# Reading a minibinder's interface with ribosomal protein mL49

The surface this binder covers is a stretch of β-strands and neighboring loops on mL49, a protein of the large mitochondrial ribosomal subunit, here from Cypriniformes. Arginine and lysine side chains lie alongside polar and nonpolar ones. The binder has 94 residues and meets this surface with its fourth and fifth helices and the loop between them.

Target sequence: MNYIVTPPSLPYMIRRSRMHNVPVYSDIKHGNQHSTLLRKVEGDIWALNKDVKEFLLGLLGKEPPTQVNEVTGTIRIKGQFDKELKDWLLKKGF

Starting binder: HRVFRLLTPRFIRRARREFMALLGAGEREKRAFARRYARYFRKRLSKRGVRVSERKIMQFVEKQVEDNLDPHLDEEDIRAIMRHILRLAIREAQ

Predicted structure:
Amino acid sequence: MNYIVTPPSLPYMIRRSRMHNVPVYSDIKHGNQHSTLLRKVEGDIWALNKDVKEFLLGLLGKEPPTQVNEVTGTIRIKGQFDKELKDWLLKKGF
Amino acid sequence: HRVFRLLTPRFIRRARREFMALLGAGEREKRAFARRYARYFRKRLSKRGVRVSERKIMQFVEKQVEDNLDPHLDEEDIRAIMRHILRLAIREAQ
């Protein structure tokens, strides 16, 4: 019996890391600027960026700044939201 | 383009180690890294008829270090970064 309940029907995909974890990380730039990284994004990364901003708007009351890196398939979000975004992605079926 | 054959698994493993060593490094170390890879790439590109200055390739490498340095980079990420640097260098030469 196959227990892959549903694949995401979204215009983007996120590959799990080699360790099978959802690839969401906390990062510090310039010694003190916390950010959150979503990595291994495939497909329409800009659609994911939009959905992330909408989710965080609902959570925070404002959209945090984000930066899309199409070279590595990464979205960097200003602030520390790794737990919230990981949970959110898991609920989407990632 | 045949220059992408430079990006062997052995090259990428070494490049990842050296790139990741920059996490705690100062600007001198980052510039030395960029110069070393720029010289290496310029030499190989020149042998293949692609003429681009060492300084310009350094600028491409420095930008990628600034944009992409984080503790979670894997070999796939480093390959994408290095491939992008080579693409920029080829485009610059045209």
């Amino acid at each position: 019996m196959n227990y892959i309940v549903t694949p995401p029907s979204l215009p983007y995909m996120i590959r799990r890391s080699r360790m099978h974890n959802v690839p969401v990380y906390s990062d510090i730039k310039h010694g003190n600027q916390h950010s959150t990284l979503l990595r291994k994004v495939e497909g329409d990364i800009w659609a994911l960026n939009k959905d992330v901003k909408e989710f965080l708007l609902g959570l925070l009351g404002k959209e945090p700044p984000t930066q899309v890196n199409e070279v590595t398939g990464t979205i960097r979000i200003k602030g520390q939201f790794d737990k919230e975004l990981k949970d959110w992605l898991l609920k989407k079926g990632f | 383009h045949r220059v992408f054959r430079l990006l062997t698994p052995r090259f990428i493993r070494r490049a990842r180690r050296e790139f990741m060593a920059l996490l705690g490094a100062g600007e001198r170390e980052k510039r030395a890294f960029a110069r070393r890879y720029a010289r290496y790439f310029r030499k190989r590109l020149s042998k293949r008829g692609v003429r681009v200055s060492e300084r310009k390739i350094m600028q491409f490498v420095e930008k990628q270090v600034e944009d992409n340095l984080d503790p979670h980079l894997d070999e796939e990420d480093i390959r994408a970064i290095m491939r992008h640097i080579l693409r920029l260098a080829i485009r610059e030469a045209q």

Every structure and effect described here comes from computation, and none has been measured. Each trial makes one swap in the binder and is compared with the best design so far, which is initially the starting sequence.

## Trial 1: D74S

Our calculations indicate that D74S strongly disfavors complex formation. The binder's loop residue Asp74 forms a salt bridge with the target's Lys40. Serine is shorter and uncharged, and with it the binder cannot be placed reliably on the target. The charge pair seems important for anchoring the loop, so Asp74 stays.

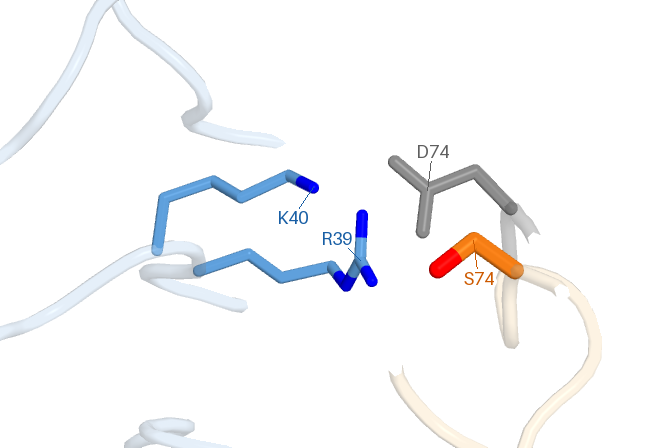
D74S near the target's Arg39 and Lys40, with the old side chain in gray, the new one in orange and target residues in blue. These views use one predicted model apiece and draw its polar contacts as dashes; the text follows the consensus of the predictions, so the two can differ.

## Trial 2: I81V

For binding to the target, I81V is predicted to be neutral. Ile81, in binder helix 5, rests against the target's Thr72, whereas valine, one carbon smaller, only grazes Val71 and Thr72. The binder's Glu66 also loses its backbone hydrogen bond to the target's Lys29. Neither loss appears costly, but with nothing gained, isoleucine remains.

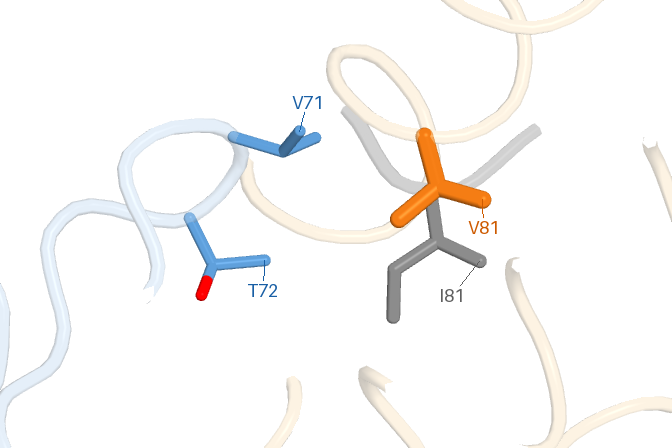
I81V beside the target's Val71 and Thr72.

## Trial 3: A80V

What A80V does to predicted binding is reduce it. Ala80, also in helix 5, sets its methyl group against the target's Val71. The valine variant has no dependable bound arrangement to inspect, but a branched side chain plausibly crowds this close contact. Alanine is kept.

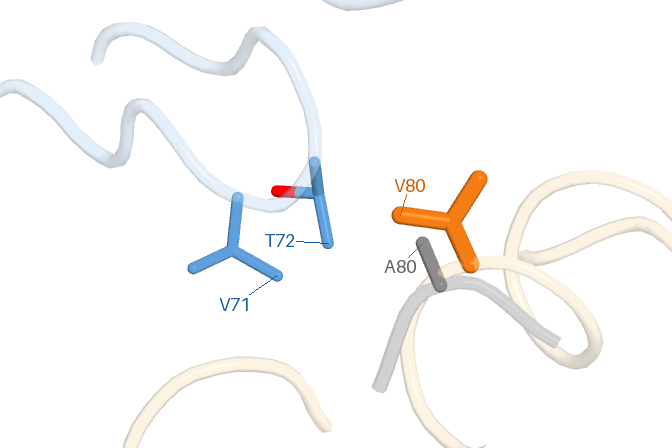
A80V next to the target's Val71 and Thr72.

## Trial 4: D77T

One would expect the D77T variant to bind more weakly than the best design so far. From helix 5, Asp77 makes salt bridges with the target's Arg39 and Lys40. Threonine offers a hydroxyl but no charge, and the binder's placement becomes uncertain. Losing the carboxylate is the likely cause, and the swap is dropped.

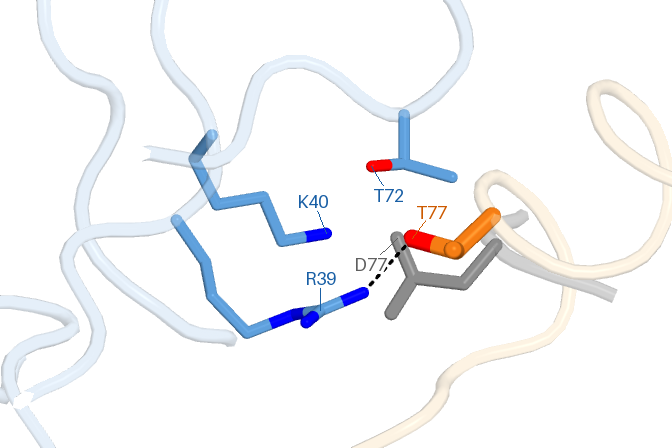
D77T with the target's Arg39, Lys40 and Thr72.

## Trial 5: P71A

The P71A variant probably binds better, according to the prediction. The binder's Pro71 only brushes the target's Asp27, and alanine makes no consistent contact. The changes lie nearby: the binder's Asp70 gains a salt bridge with the target's Arg39, while its His72 loses both packing and a backbone hydrogen bond to that arginine. Proline restricts the backbone, so removing it may let the loop settle differently. P71A is carried forward.

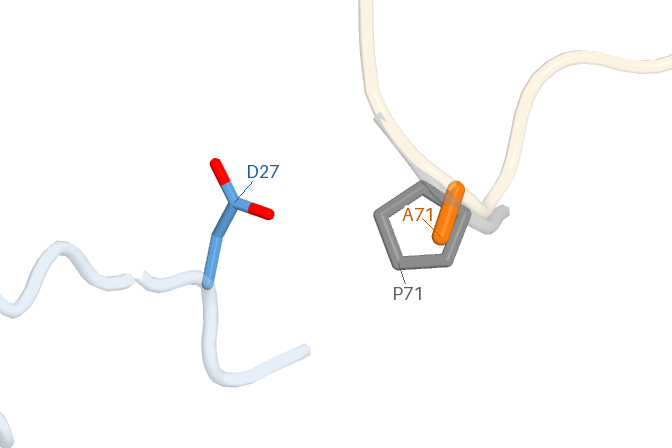
P71A near the target's Asp27.

## Trial 6: H72Y

Our calculations indicate that H72Y is neutral toward complex formation. In the current loop, the binder's His72 lies against the target's Tyr25. The larger tyrosine also reaches Ser26, Leu37 and Arg39, and hydrogen-bonds to the Ser26 backbone. These added contacts do not explain the flat result, a reminder that a busier interface need not be a better one. The swap is not adopted.

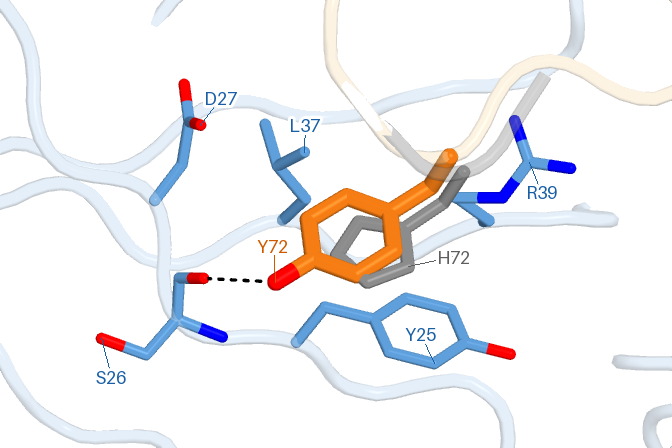
H72Y among the target's Tyr25, Ser26, Asp27, Leu37 and Arg39.

## Trial 7: N68S

For binding, N68S is predicted to be beneficial. Asn68, in binder helix 4, hydrogen-bonds to the target's Asn69, and serine does the same. Elsewhere, the binder's Asp67 gains a backbone hydrogen bond to Asn69, and its His72 recovers the one to the target's Arg39. The shorter side chain may let this segment sit closer. The best design so far becomes N68S/P71A.

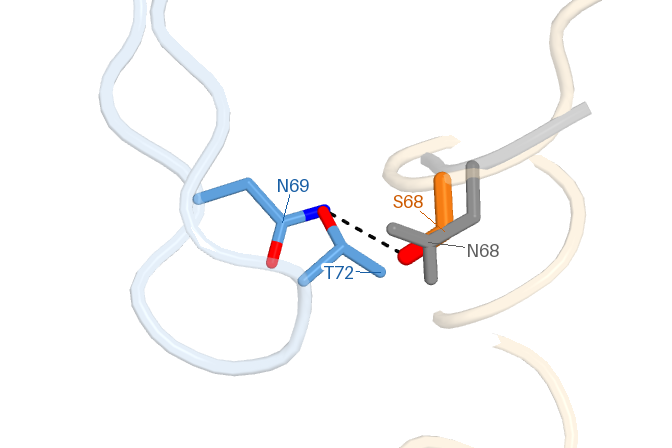
N68S beside the target's Asn69 and Thr72.

## Trial 8: H72Y

What H72Y does to modelled binding, now on the N68S/P71A background, is improve it. Here the binder's His72 already contacts the target's Tyr25 and Arg39, with a backbone hydrogen bond to the latter. Tyrosine preserves all this, extends to Leu37 and hydrogen-bonds to the Ser26 backbone.

In trial 6, tyrosine lacks the backbone bond to Arg39. The designs differ only at position 68, which suggests that Ser68 positions the loop so that tyrosine can pay off. The best design so far is now N68S/P71A/H72Y.

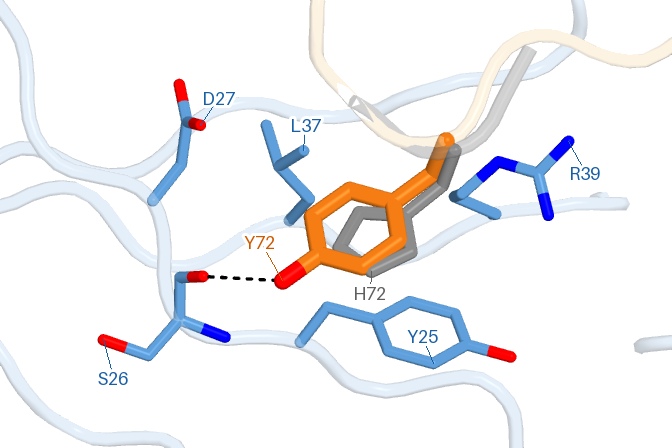
H72Y surrounded by the target's Tyr25, Ser26, Asp27, Leu37 and Arg39.

## Trial 9: S68D

One would expect the S68D variant to bind far more weakly. Aspartate hydrogen-bonds to the target's Asn69, as the binder's serine and original asparagine do, so that contact cannot explain the drop. Since the similarly sized asparagine is workable, charge is the likelier problem: a carboxylate is costly to shield from water without a positive partner. Ser68 stays.

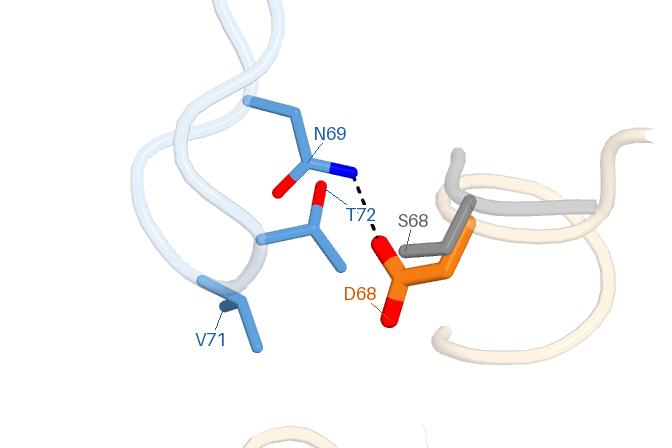
S68D with the target's Asn69, Val71 and Thr72.

## Trial 10: L73A

The L73A variant is predicted to bind about equally well. Leucine and alanine at this binder loop position both just skim the target's Arg39. The extra bulk apparently contributes little, and the design is left unchanged.

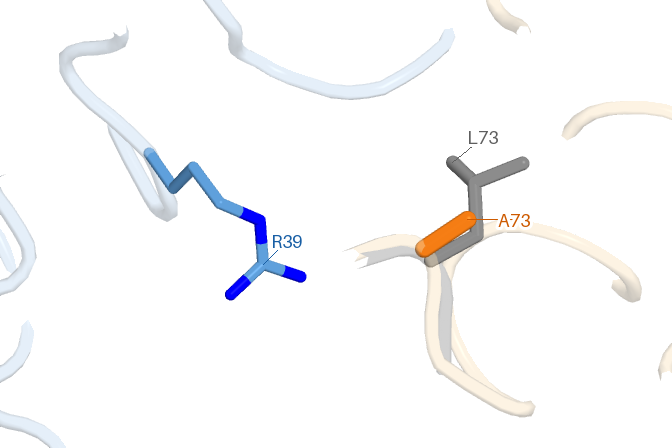
L73A near the target's Arg39.

## Trial 11: A25G

Our calculations indicate that A25G neither favors nor disfavors complex formation. The binder's Ala25 sits in a loop away from the interface, and neither it nor glycine keeps contact with the target. Any added flexibility seems harmless, but the swap is not retained.

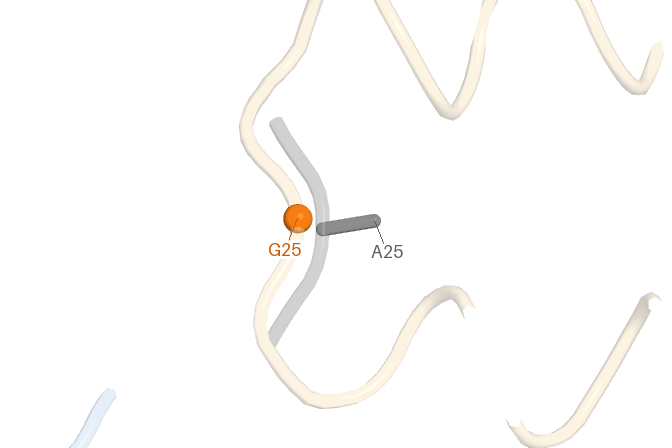
A25G, with no target residue close enough to be drawn.

## Trial 12: E76R

For binding to the target, E76R is predicted to be detrimental. Glu76, in binder helix 5, forms salt bridges with the target's Arg15 and Lys40. Arginine reverses the charge and finds no lasting partner, presumably because those positive side chains repel it. Glutamate is kept.

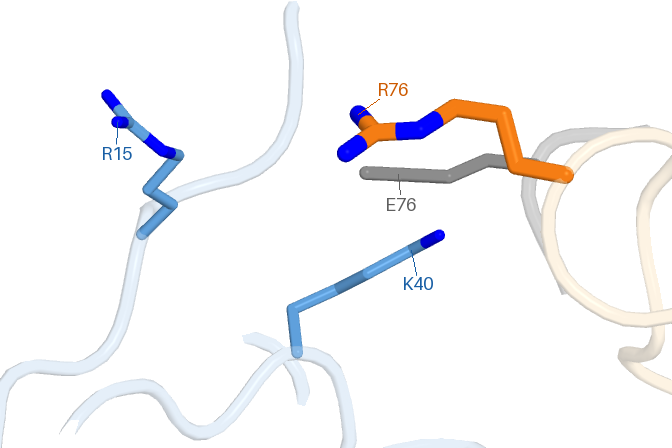
E76R with the target's Arg15 and Lys40.

## Trial 13: R44E

What R44E does to predicted binding is essentially nothing. This too is a charge reversal, but in binder helix 3, where neither side chain engages the target. Set beside trial 12, it suggests that a charge's location matters more than the binder's net charge. Arg44 remains.

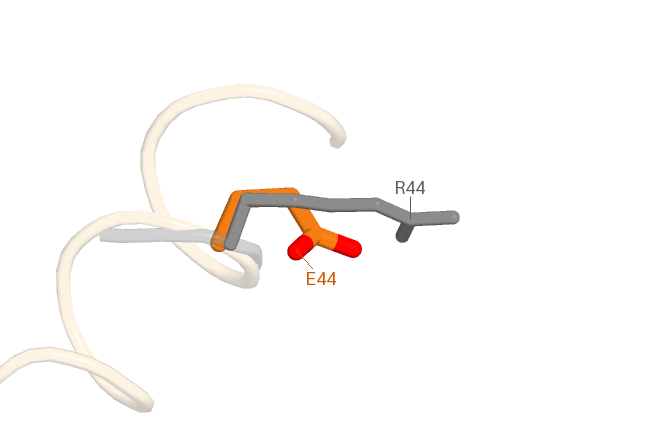
R44E, which has no target residue near enough to show.

## Trial 14: D67L

One would expect the D67L variant to bind about as tightly as the best design so far. Asp67, in binder helix 4, makes a backbone hydrogen bond to the target's Asn69, while leucine has only glancing contact with Gln67 and Asn69. That bond appears dispensable, although leucine offers no advantage and is not taken up.

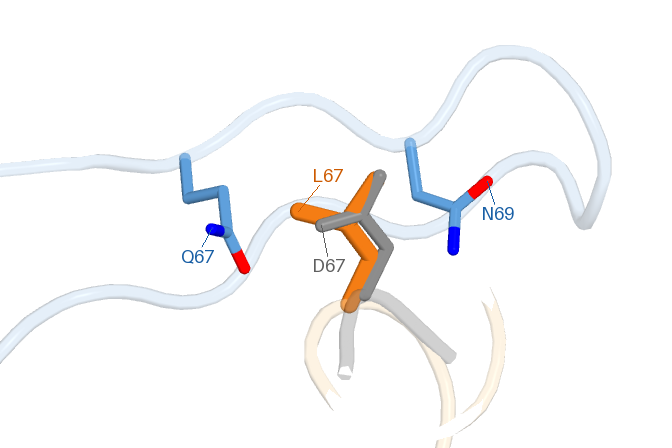
D67L beside the target's Gln67 and Asn69.

## Trial 15: D77Y

The D77Y variant binds much worse, as far as the prediction can tell. The binder's Asp77 pairs with the target's Arg39 and Lys40 and here also leans on Thr72. With tyrosine, no trustworthy complex emerges. As with threonine, the negative charge is gone, and the large ring may add crowding. Asp77 stays.

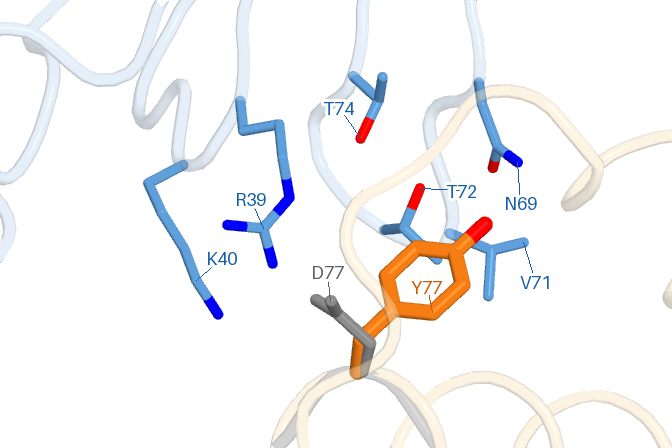
D77Y laid onto the earlier design's pose, with the target's Arg39, Lys40, Asn69, Val71, Thr72 and Thr74.

## Trial 16: D70S

Our calculations indicate that D70S leaves complex formation about the same. The binder's loop residue Asp70 rests on the target's Leu37, without the salt bridge seen in trial 5. Serine lightly touches the target's Asp27, Leu37 and Arg76. The same substitution is very costly at position 74, plausibly because that aspartate has a charged partner to lose. Asp70 is left in place.

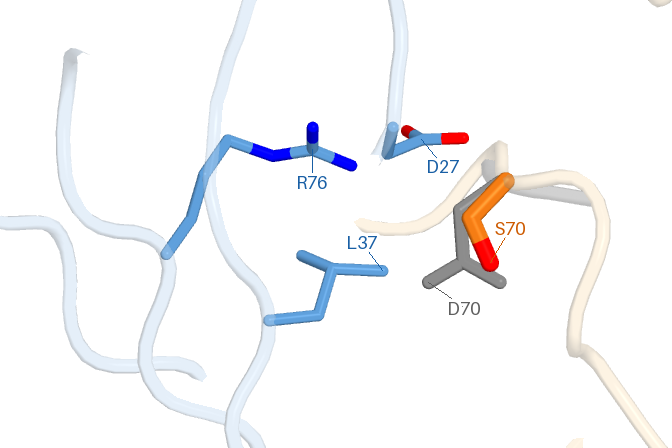
D70S near the target's Asp27, Leu37 and Arg76.

## Trial 17: Y72M

For binding, Y72M is predicted to be unfavorable. Like the binder's Tyr72, methionine contacts the target's Tyr25, Leu37 and Arg39 and keeps the backbone hydrogen bond to Arg39. The bond to the Ser26 backbone disappears, and a new salt bridge from the binder's Asp70 to the target's Arg76 does not make up the difference. With the loop seated this way, tyrosine's hydroxyl and rigid ring seem to supply something that flexible bulk cannot. Tyr72 is retained.

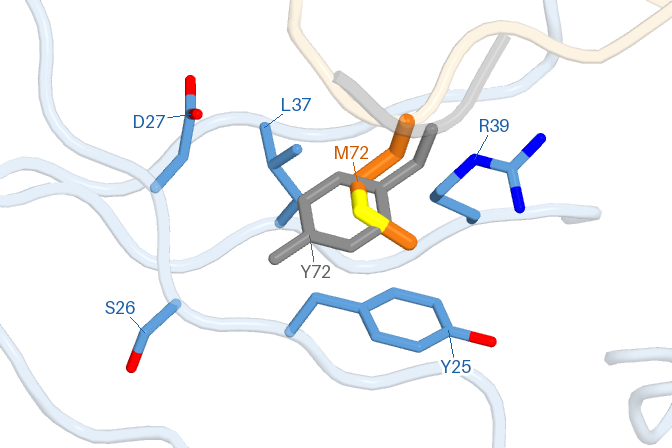
Y72M among the target's Tyr25, Ser26, Asp27, Leu37 and Arg39.

## The resulting design: N68S/P71A/H72Y

The best design overall is N68S/P71A/H72Y. It is predicted to bind far better than the starting binder, and its interface is modelled with confidence.

Final binder: HRVFRLLTPRFIRRARREFMALLGAGEREKRAFARRYARYFRKRLSKRGVRVSERKIMQFVEKQVEDSLDAYLDEEDIRAIMRHILRLAIREAQ

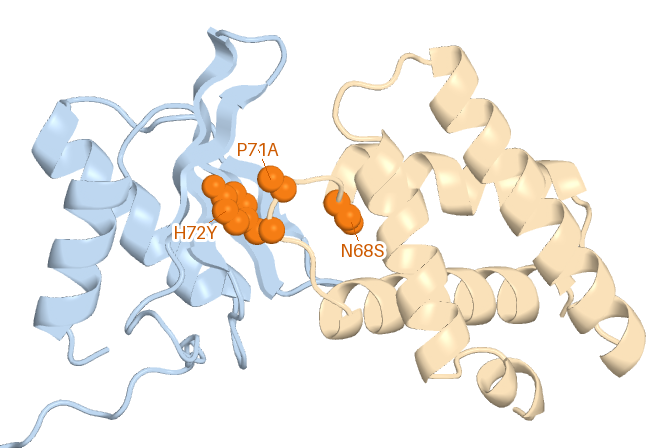
The final complex, with the target in pale blue, the binder in pale orange and the side chains that differ from the start as orange spheres.

## What this target wants from a binder

The predictions favor acidic side chains facing the target's basic patch. In the final design, the binder's Asp74 and Asp77 both pair with the target's Arg39 and Lys40, and its Glu76 pairs with Arg15 and Lys40. Every swap tried at these positions weakens predicted binding.

Alongside them, the predictions favor tyrosine at binder position 72, lying against the target's Tyr25, Leu37 and Arg39 and hydrogen-bonding to the Ser26 backbone. Its advantage appears only with the small, uncharged serine at position 68, which bonds to the target's Asn69. Alanine is preferred to proline at binder position 71.

Helix 5 covers the target's Val71 and Thr72 with Ala80, Ile81 and the untested His84. Position 80 seems to need a small side chain, while 81 accepts isoleucine or valine. Binder positions 25, 44, 67, 70 and 73 tolerate the swaps tried without gaining from them.

The changes to avoid, on these predictions, are removing or reversing the acidic charges at binder positions 74, 76 and 77, putting aspartate at 68, enlarging Ala80, and trading Tyr72 for methionine.